# Side-chain variants of a minibinder against a Saccharibacteria transcriptional repressor

The target is a transcriptional repressor from Candidatus Saccharibacteria, or possibly one domain of it. Its site combines a helical face rich in arginine and other polar residues with neighboring strands and a loop that offer hydrophobic side chains.

Target sequence: MNNEIILFKNILKEAKLSLTEPRLEVFMILLNAKKPLRAAEISKRRKKANRASIYRTLNLFNELHITNIILRGWTPLVELSDKFQPHHHHITCMVCKKSELINSHKIEESLQEISNQKGYILKQHTVELYGICAKCQAKTDLA

Starting binder, a 76-residue helical miniprotein: MTRREAVEAVERAGKAAFEAGASDAELDALMFSLLAEFRRSMDLREDVEEFLMWQFLWYADNGKPGHKGIEGLLNQ

Structure prediction before any mutation:
Amino acid sequence: MNNEIILFKNILKEAKLSLTEPRLEVFMILLNAKKPLRAAEISKRRKKANRASIYRTLNLFNELHITNIILRGWTPLVELSDKFQPHHHHITCMVCKKSELINSHKIEESLQEISNQKGYILKQHTVELYGICAKCQAKTDLA
Amino acid sequence: MTRREAVEAVERAGKAAFEAGASDAELDALMFSLLAEFRRSMDLREDVEEFLMWQFLWYADNGKPGHKGIEGLLNQ
Repeated sequence: MNNEIILFKNILKEAKLSLTEPRLEVFMILLNAKKPLRAAEISKRRKKANRASIYRTLNLFNELHITNIILRGWTPLVELSDKFQPHHHHITCMVCKKSELINSHKIEESLQEISNQKGYILKQHTVELYGICAKCQAKTDLA
Repeated sequence: MTRREAVEAVERAGKAAFEAGASDAELDALMFSLLAEFRRSMDLREDVEEFLMWQFLWYADNGKPGHKGIEGLLNQ
């Protein structure tokens, strides 16, 4: 049994909310995603095309801390929160637009330490890195 | 229409929909009406369109504005 599905069900139960087919479907789409998704990408993967229902589900998930909303310029993207995909941070090449997962305990330790030094209990964070990958550096140096 | 005016329009429409207890069908109709207006009156990129509709539905569900970062974008 998938521990992420169990946690998801428990969050809904504690909020006194039903596990509906749309809620489970959107959660599974995000759980299986390898990158943050636009709402349009989630809509394409659903059986029914009701935009208001999708946005309402995503708003609920954000309020319950099931998801994070990330603004990349004007583009809103959605991913599962740290509760489900702990410490899933990305580095994106600004030239070729490829993204990679970064897994670093140093990032988490540093954020916790900085927050503690300021007297905060850290509840959540979002880290996105942007740079130029090795392949694109070679192209830039040759141009 | 400026992007600021469009954000203000979606916030007003979202607040009104929240107060009226609008159904999903009513929200869909209002979304399409807002999009039609914006497409007539501004150069609407797809990503701005998605952002505006997200903000509209956030307000319609919660009765208050969504993300605080929007003001930074509007001032660029």

All structures and effects on binding described here are computed, not measured. Each design is made from the running best, initially the starting binder, which cannot be placed on the target with confidence.

## 1. p.Leu35Gln

Binder Leu35 lies in helix 2 and, without a reliable pose, has no assignable partners. It seems that p.Leu35Gln, placed in the running best, is inconsequential for predicted binding. The placement stays uncertain with the polar glutamine, and the mutation is dropped.

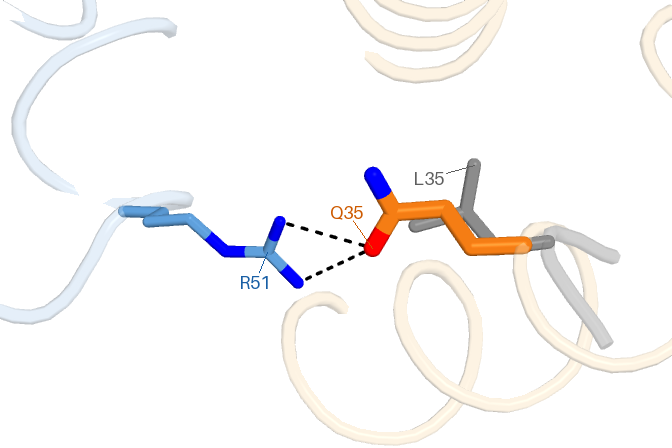
The p.Leu35Gln site near target Arg51, with the old side chain in gray, the new one in orange and target residues in blue. Each close-up shows one of several predicted models, with close polar atoms joined by dashes; the discussion ignores those that don't recur across predictions.

## 2. p.Arg3Trp + p.Phe51Asn

Binder Arg3 in helix 1 and Phe51 in helix 3 likewise lack defined contacts. Introduced into the running best, the pair produces no net change in predicted binding and is not kept. Trp3 rests against target Trp74 and Asn51 hydrogen-bonds to that residue's backbone, apparently to little advantage.

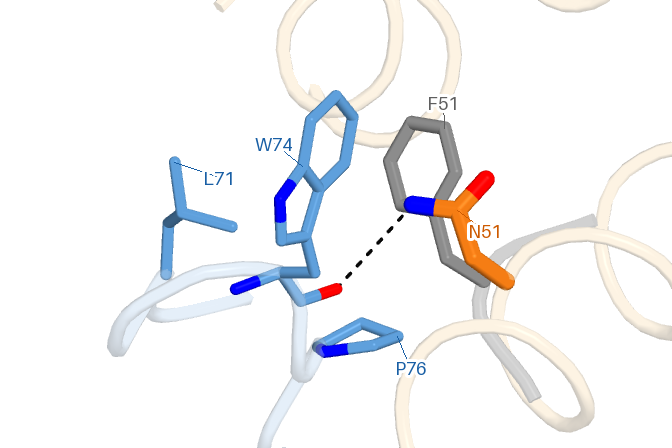
Binder p.Phe51Asn with target Leu71, Trp74 and Pro76.

## 3. p.Arg3Leu

Here binder Arg3, still without a known partner, gives up its charge for an aliphatic side chain. The variant's modelled engagement with the target likely remains steady. No trustworthy pose emerges, and arginine stays.

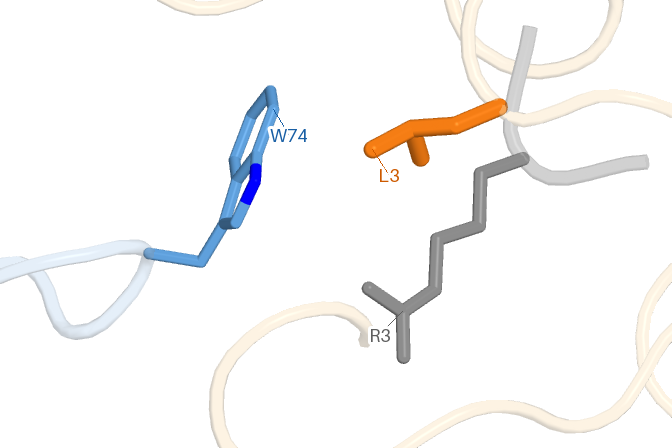
Binder p.Arg3Leu beside target Trp74.

## 4. p.Asp24Glu + p.Leu73Ser

Neither binder Asp24 in helix 2 nor Leu73 in helix 4 has established contacts. Lengthening the acid while shrinking the leucine seems to matter little for predicted binding, and neither change is kept. Glu24 lies against target Ser53 and Arg56, hydrogen-bonding to the Ser53 backbone, while Ser73 only grazes target Gly73 and Trp74.

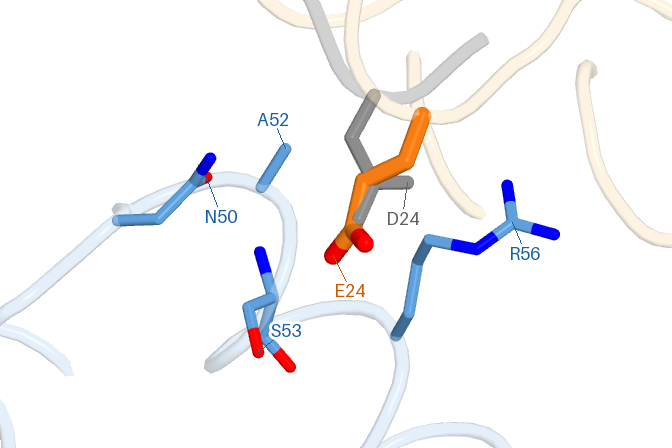
Binder p.Asp24Glu with target Asn50, Ala52, Ser53 and Arg56.

## 5. p.Leu57Tyr + p.Trp58Ser

Binder Leu57 and Trp58 are neighbors in helix 3, again with undefined partners. Together, the mutations produce a large gain in predicted binding, and this design becomes the running best.

Tyr57 lies against target Arg51, Ala52 and Tyr55, and Ser58 hydrogen-bonds to target Asn59. A tyrosine ring offers a broad surface to arginine and aromatic side chains, while removing the bulky tryptophan may let the helix settle closer. The two contributions cannot be separated here.

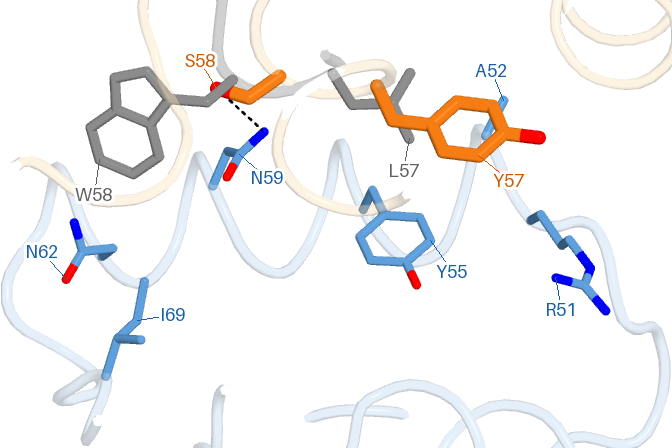
Binder p.Leu57Tyr + p.Trp58Ser with target Arg51, Ala52, Tyr55, Asn59, Asn62 and Ile69.

## 6. p.Met53Glu

Binder Met53, in helix 3, touches target Arg51 and Tyr55. The glutamate variant's predicted engagement likely holds steady, so methionine stays. Glu53 keeps the Tyr55 contact and forms a salt bridge with Arg51, but binder Glu50 loses its packing against target Arg38. The new ion pair may only just repay that loss and the cost of shedding water.

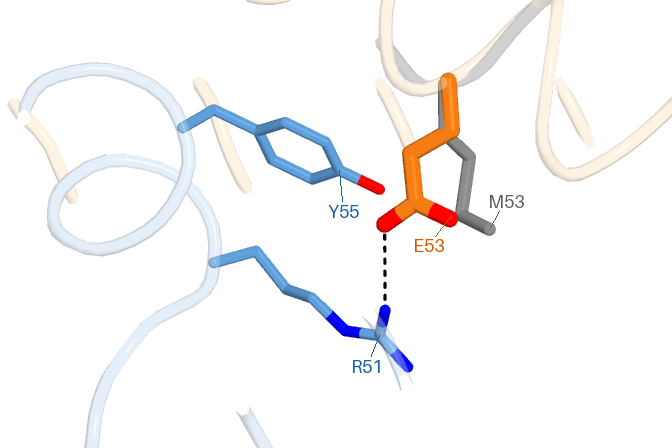
Binder p.Met53Glu with target Arg51 and Tyr55.

## 7. p.Val48His + p.Trp54Phe

In binder helix 3, Val48 touches target Trp74. Binder Trp54 sits among target Ala39, Tyr55, Leu58, Ile69, Pro76 and Val78 and hydrogen-bonds to Asn59. The pair appears inconsequential for computed binding and is set aside.

His48 still meets Trp74, Phe54 retains Tyr55, Ile69 and Pro76, and binder Phe32 picks up target Arg51. This could mean two neutral mutations or two that cancel.

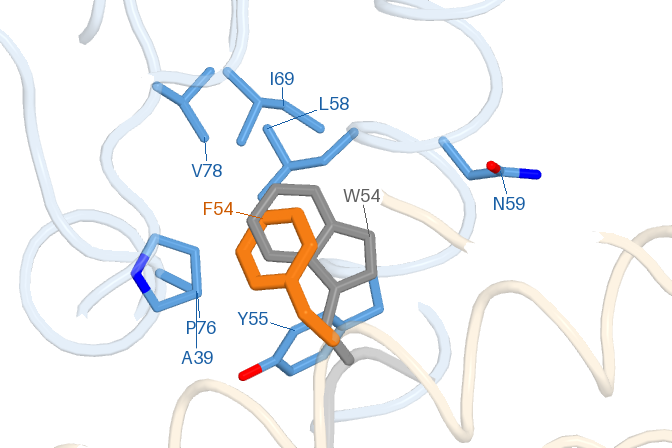
Binder p.Trp54Phe among target residues including Tyr55, Asn59, Ile69 and Pro76.

## 8. p.Trp54Phe

Binder Trp54, in the same largely hydrophobic pocket, now changes alone. Introduced into the running best, phenylalanine produces a gain in predicted binding and is carried forward.

Phe54 contacts target Tyr55, Ile69, Pro76 and Val78. Binder Asp61 takes over hydrogen bonding to target Asn59, while binder Met53 leaves Tyr55. The smaller ring may fit more comfortably despite reaching less of the pocket. By comparison, p.Val48His probably masks this benefit in design 7.

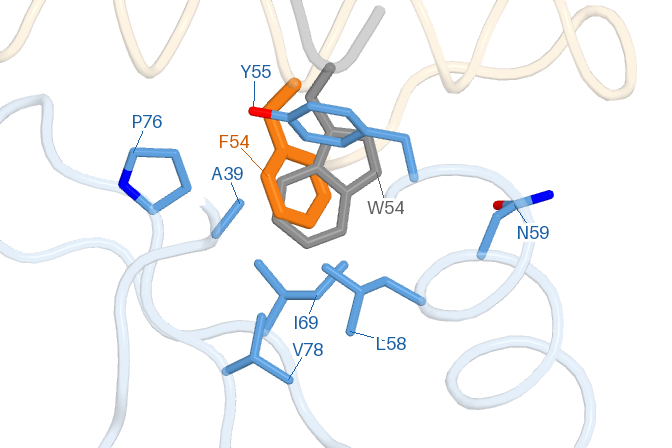
Binder p.Trp54Phe with target Ala39, Tyr55, Leu58, Asn59, Ile69, Pro76 and Val78.

## 9. p.Phe51Lys

Binder Phe51 covers target Leu71, Trp74 and Pro76. The lysine variant's predicted engagement fades sharply, and it is discarded. The binder no longer docks reliably, plausibly because a flexible, charged side chain cannot replace a ring on this nonpolar patch. Asparagine at this position in design 2 had no settled interface to disrupt.

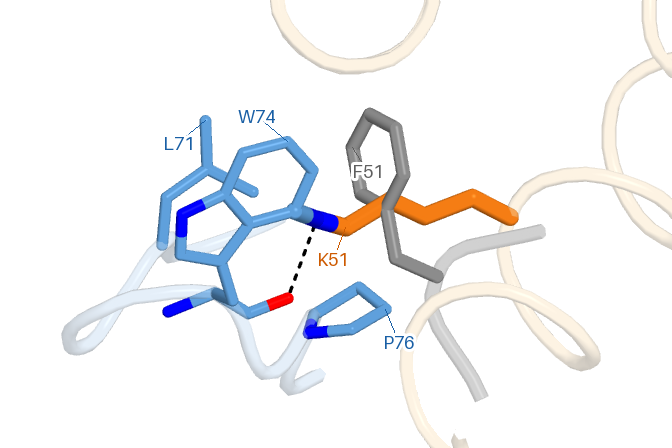
Binder p.Phe51Lys with target Leu71, Trp74 and Pro76.

## 10. p.Asp24Pro + p.Ser58Ala

Binder Asp24 touches target Ala52 and forms a salt bridge with Arg56, whereas binder Ser58 now only brushes target Asn59. The pair seems unfavorable to predicted binding and is dropped.

Pro24 scarcely reaches Arg56, and Ala58 remains marginal. Binder Leu27 and Asp28 lose contacts with target Ala52 and Arg51, respectively. That arginine gains a salt bridge to binder Glu49 but also a like-charged neighbor in binder Arg39. Loosening of helix 2 is a plausible cause, though the alanine may contribute.

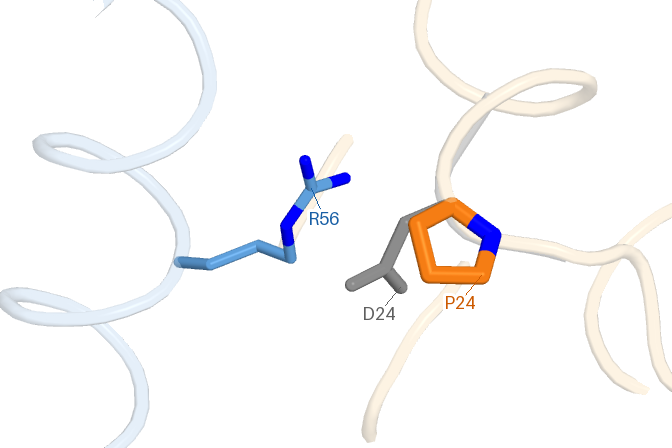
Binder p.Asp24Pro near target Arg56, with the old binder superposed on the new pose.

## 11. p.Arg45Asp + p.Phe54Tyr

Binder Arg45, in a loop, skims target Trp74, and binder Phe54 sits against target Tyr55, Ile69, Pro76 and Val78. These mutations produce a large loss in predicted binding, so the running best stands.

Asp45 has no persistent partner, while Tyr54 keeps the pocket contacts and adds target Leu58. Target Arg38 switches its salt bridge from binder Glu50 to Asp47. Burying a hydroxyl could be costly, but so could reversing the loop's charge, and this design cannot distinguish them.

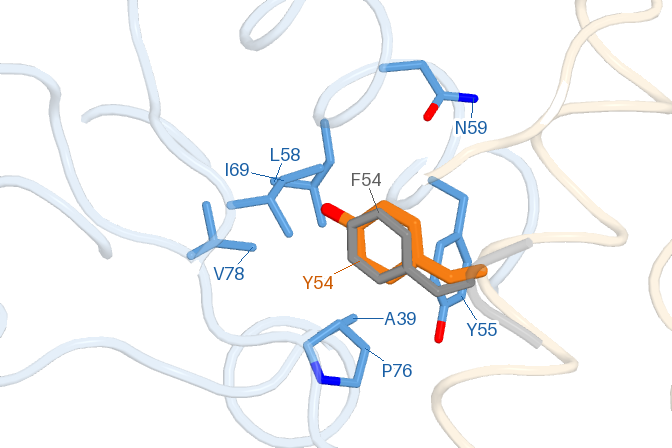
Binder p.Phe54Tyr among target residues including Tyr55, Leu58, Ile69, Pro76 and Val78.

## 12. p.Arg3Gln

Binder Arg3 now leans on target Trp74. The glutamine variant's modelled engagement likely remains steady, and it is not kept. Gln3 makes the same contact, suggesting that positive charge is dispensable here.

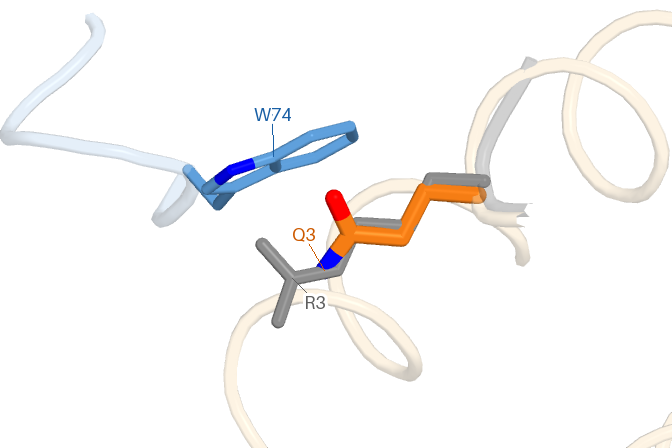
Binder p.Arg3Gln beside target Trp74.

## 13. p.Leu27Gln + p.Asp28Leu

In binder helix 2, Leu27 touches target Ala52, while Asp28 lies against target Arg51 and hydrogen-bonds to the backbone of Arg51 and Ala52. Placed in the running best, the pair seems strongly unfavorable to predicted binding and is discarded.

Gln27 hydrogen-bonds to target Arg56, but Leu28 hardly reaches Ala52, and binder Tyr57 loses Arg51. Leucine's side chain cannot accept hydrogen bonds, which probably explains part of the loss.

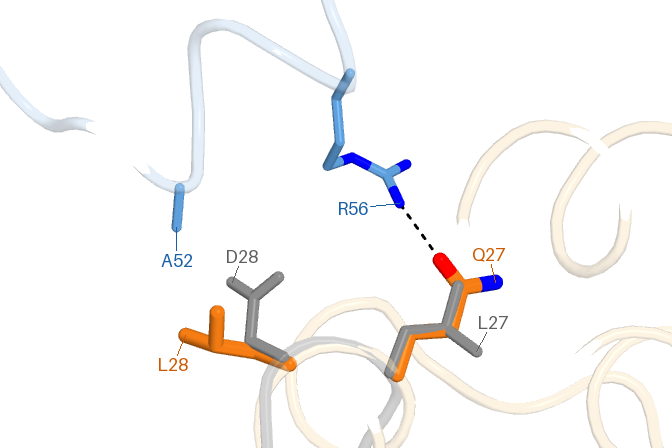
Binder p.Leu27Gln + p.Asp28Leu with target Ala52 and Arg56, the old binder overlaid on the new pose.

## 14. p.Asp24Ser

Binder Asp24, which contacts target Ala52 and pairs with Arg56, changes alone. Serine produces a loss in computed binding, so aspartate stays. Ser24 hydrogen-bonds to Arg56 but offers no charge, and binder Leu27 and Asp28 lose the same contacts as in design 10. The salt bridge appears to help hold helix 2 in place.

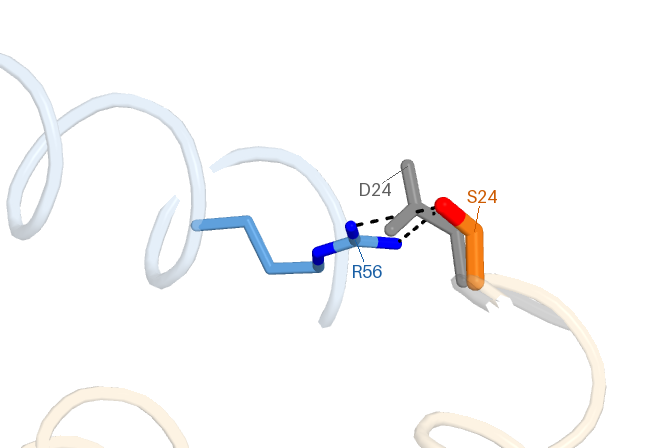
Binder p.Asp24Ser near target Arg56, with the old binder superposed on the new pose.

## 15. p.Asp28Ser

Binder Asp28 bonds to the backbone of target Arg51 and Ala52. The serine variant's predicted engagement likely fades, and it is dropped. Ser28 only grazes Ala52, binder Asp24 and Leu27 lose that residue, and binder Tyr57 loses Arg51. Short and neutral, serine seems unable to replace the carboxylate, even with a new salt bridge between binder Glu49 and Arg51.

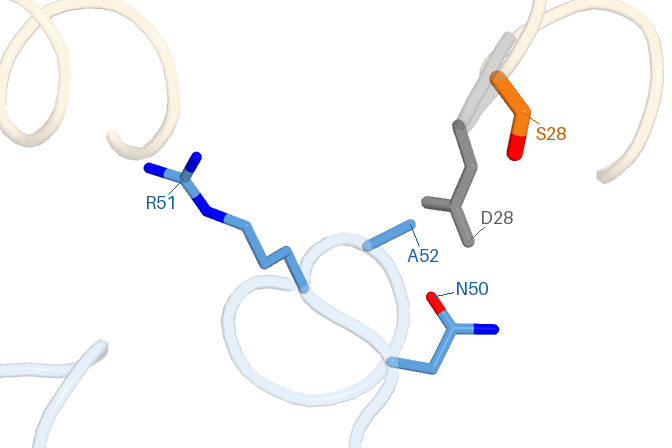
Binder p.Asp28Ser with target Asn50, Arg51 and Ala52.

## 16. p.His67Phe

Binder His67 reaches from a loop to target Ile69 and Leu71. It seems that p.His67Phe is favorable to predicted binding, and it joins the running best. Phe67 keeps those partners and adds target Ile70 and Pro76, although binder Phe51 gives up Pro76. A larger, nonpolar ring probably suits this aliphatic strand surface better than a polar imidazole.

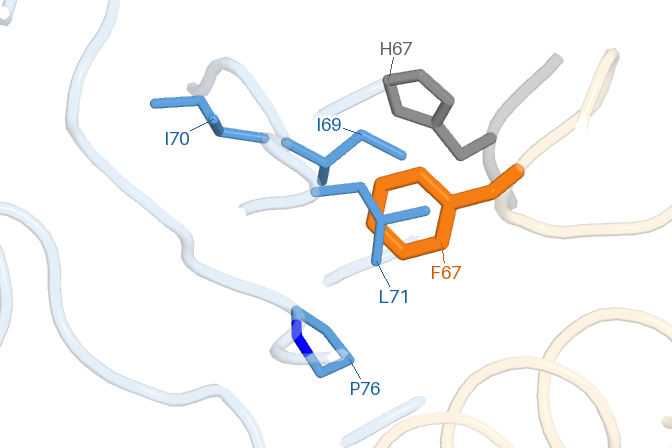
Binder p.His67Phe with target Ile69, Ile70, Leu71 and Pro76.

## 17. p.Tyr57His

Binder Tyr57 spans target Arg51, Ala52 and Tyr55. Introduced into the running best, histidine produces a loss in predicted binding and is not kept. His57 retains Ala52 and Tyr55 and makes a backbone hydrogen bond to target Asn59, but misses Arg51. Binder Asp24 and Asp28 also lose target Asn50, so the larger ring may help seat the neighboring helix.

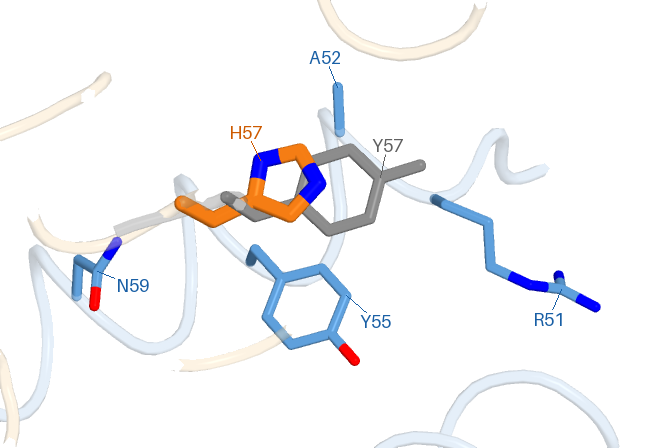
Binder p.Tyr57His with target Arg51, Ala52, Tyr55 and Asn59.

## 18. p.Val48Met

Binder Val48 rests on target Trp74. The methionine variant's computed engagement likely stays level, and valine remains. Met48 touches the same ring, joined by binder Leu74, while binder Asp61 loses packing against target Asn59. Extra length appears to buy nothing here.

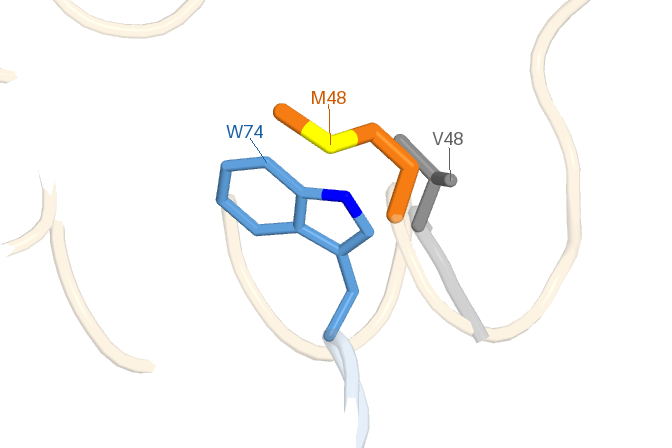
Binder p.Val48Met beside target Trp74.

## 19. p.Met31Tyr

Binder Met31, in helix 2, makes no consistent contact with the target. Tyrosine here seems unfavorable to predicted binding and is dropped. Tyr31 has no regular partner either, and binder Met53 gains contacts with target Arg51 and Tyr55. The contacts do not explain this loss.

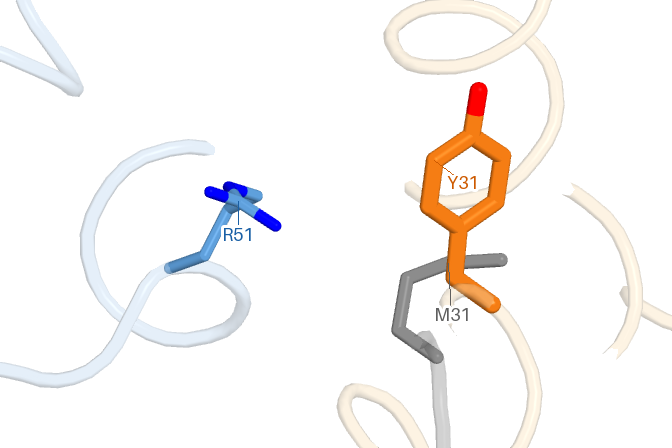
Binder p.Met31Tyr with target Arg51.

## The overall best design

The best is design 16, carrying p.Trp54Phe + p.Leu57Tyr + p.Trp58Ser + p.His67Phe. It has a confidently modelled interface and is predicted to bind far better than the start.

Final sequence: MTRREAVEAVERAGKAAFEAGASDAELDALMFSLLAEFRRSMDLREDVEEFLMFQFYSYADNGKPGFKGIEGLLNQ

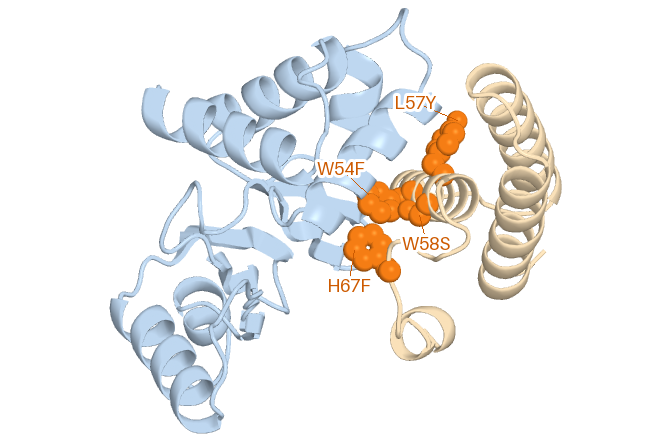
The final complex, with the target in pale blue, the binder in pale orange and side chains that differ from the start as orange spheres.

## What this target wants from a binder

The predictions favor an aromatic center, with binder Phe51, Phe54 and Phe67 covering the target's hydrophobic surface around Ile69, Leu71, Trp74 and Pro76. Phenylalanine is preferred to tryptophan at 54 and to histidine at 67. At binder position 57 they favor tyrosine against target Arg51, Ala52 and Tyr55. Serine at 58 accompanies it, though its own contribution is unresolved.

They also favor acidic residues facing the target's polar side, with binder Asp24 paired to target Arg56 and binder Asp28 bonded to target Asn50 and the Arg51 and Ala52 backbone. Binder Glu50 and Asp61 add modelled salt bridges to target Arg38 and Arg56, respectively, but neither is tested by mutation. Near target Trp74, binder position 3 tolerates glutamine and position 48 methionine, without benefit.

The predictions argue against lysine at binder position 51, histidine at 57, tyrosine at 31 and removal of the carboxylate at 24 or 28. Tyrosine at 54 and aspartate at 45 are disfavored together, with their separate effects unknown.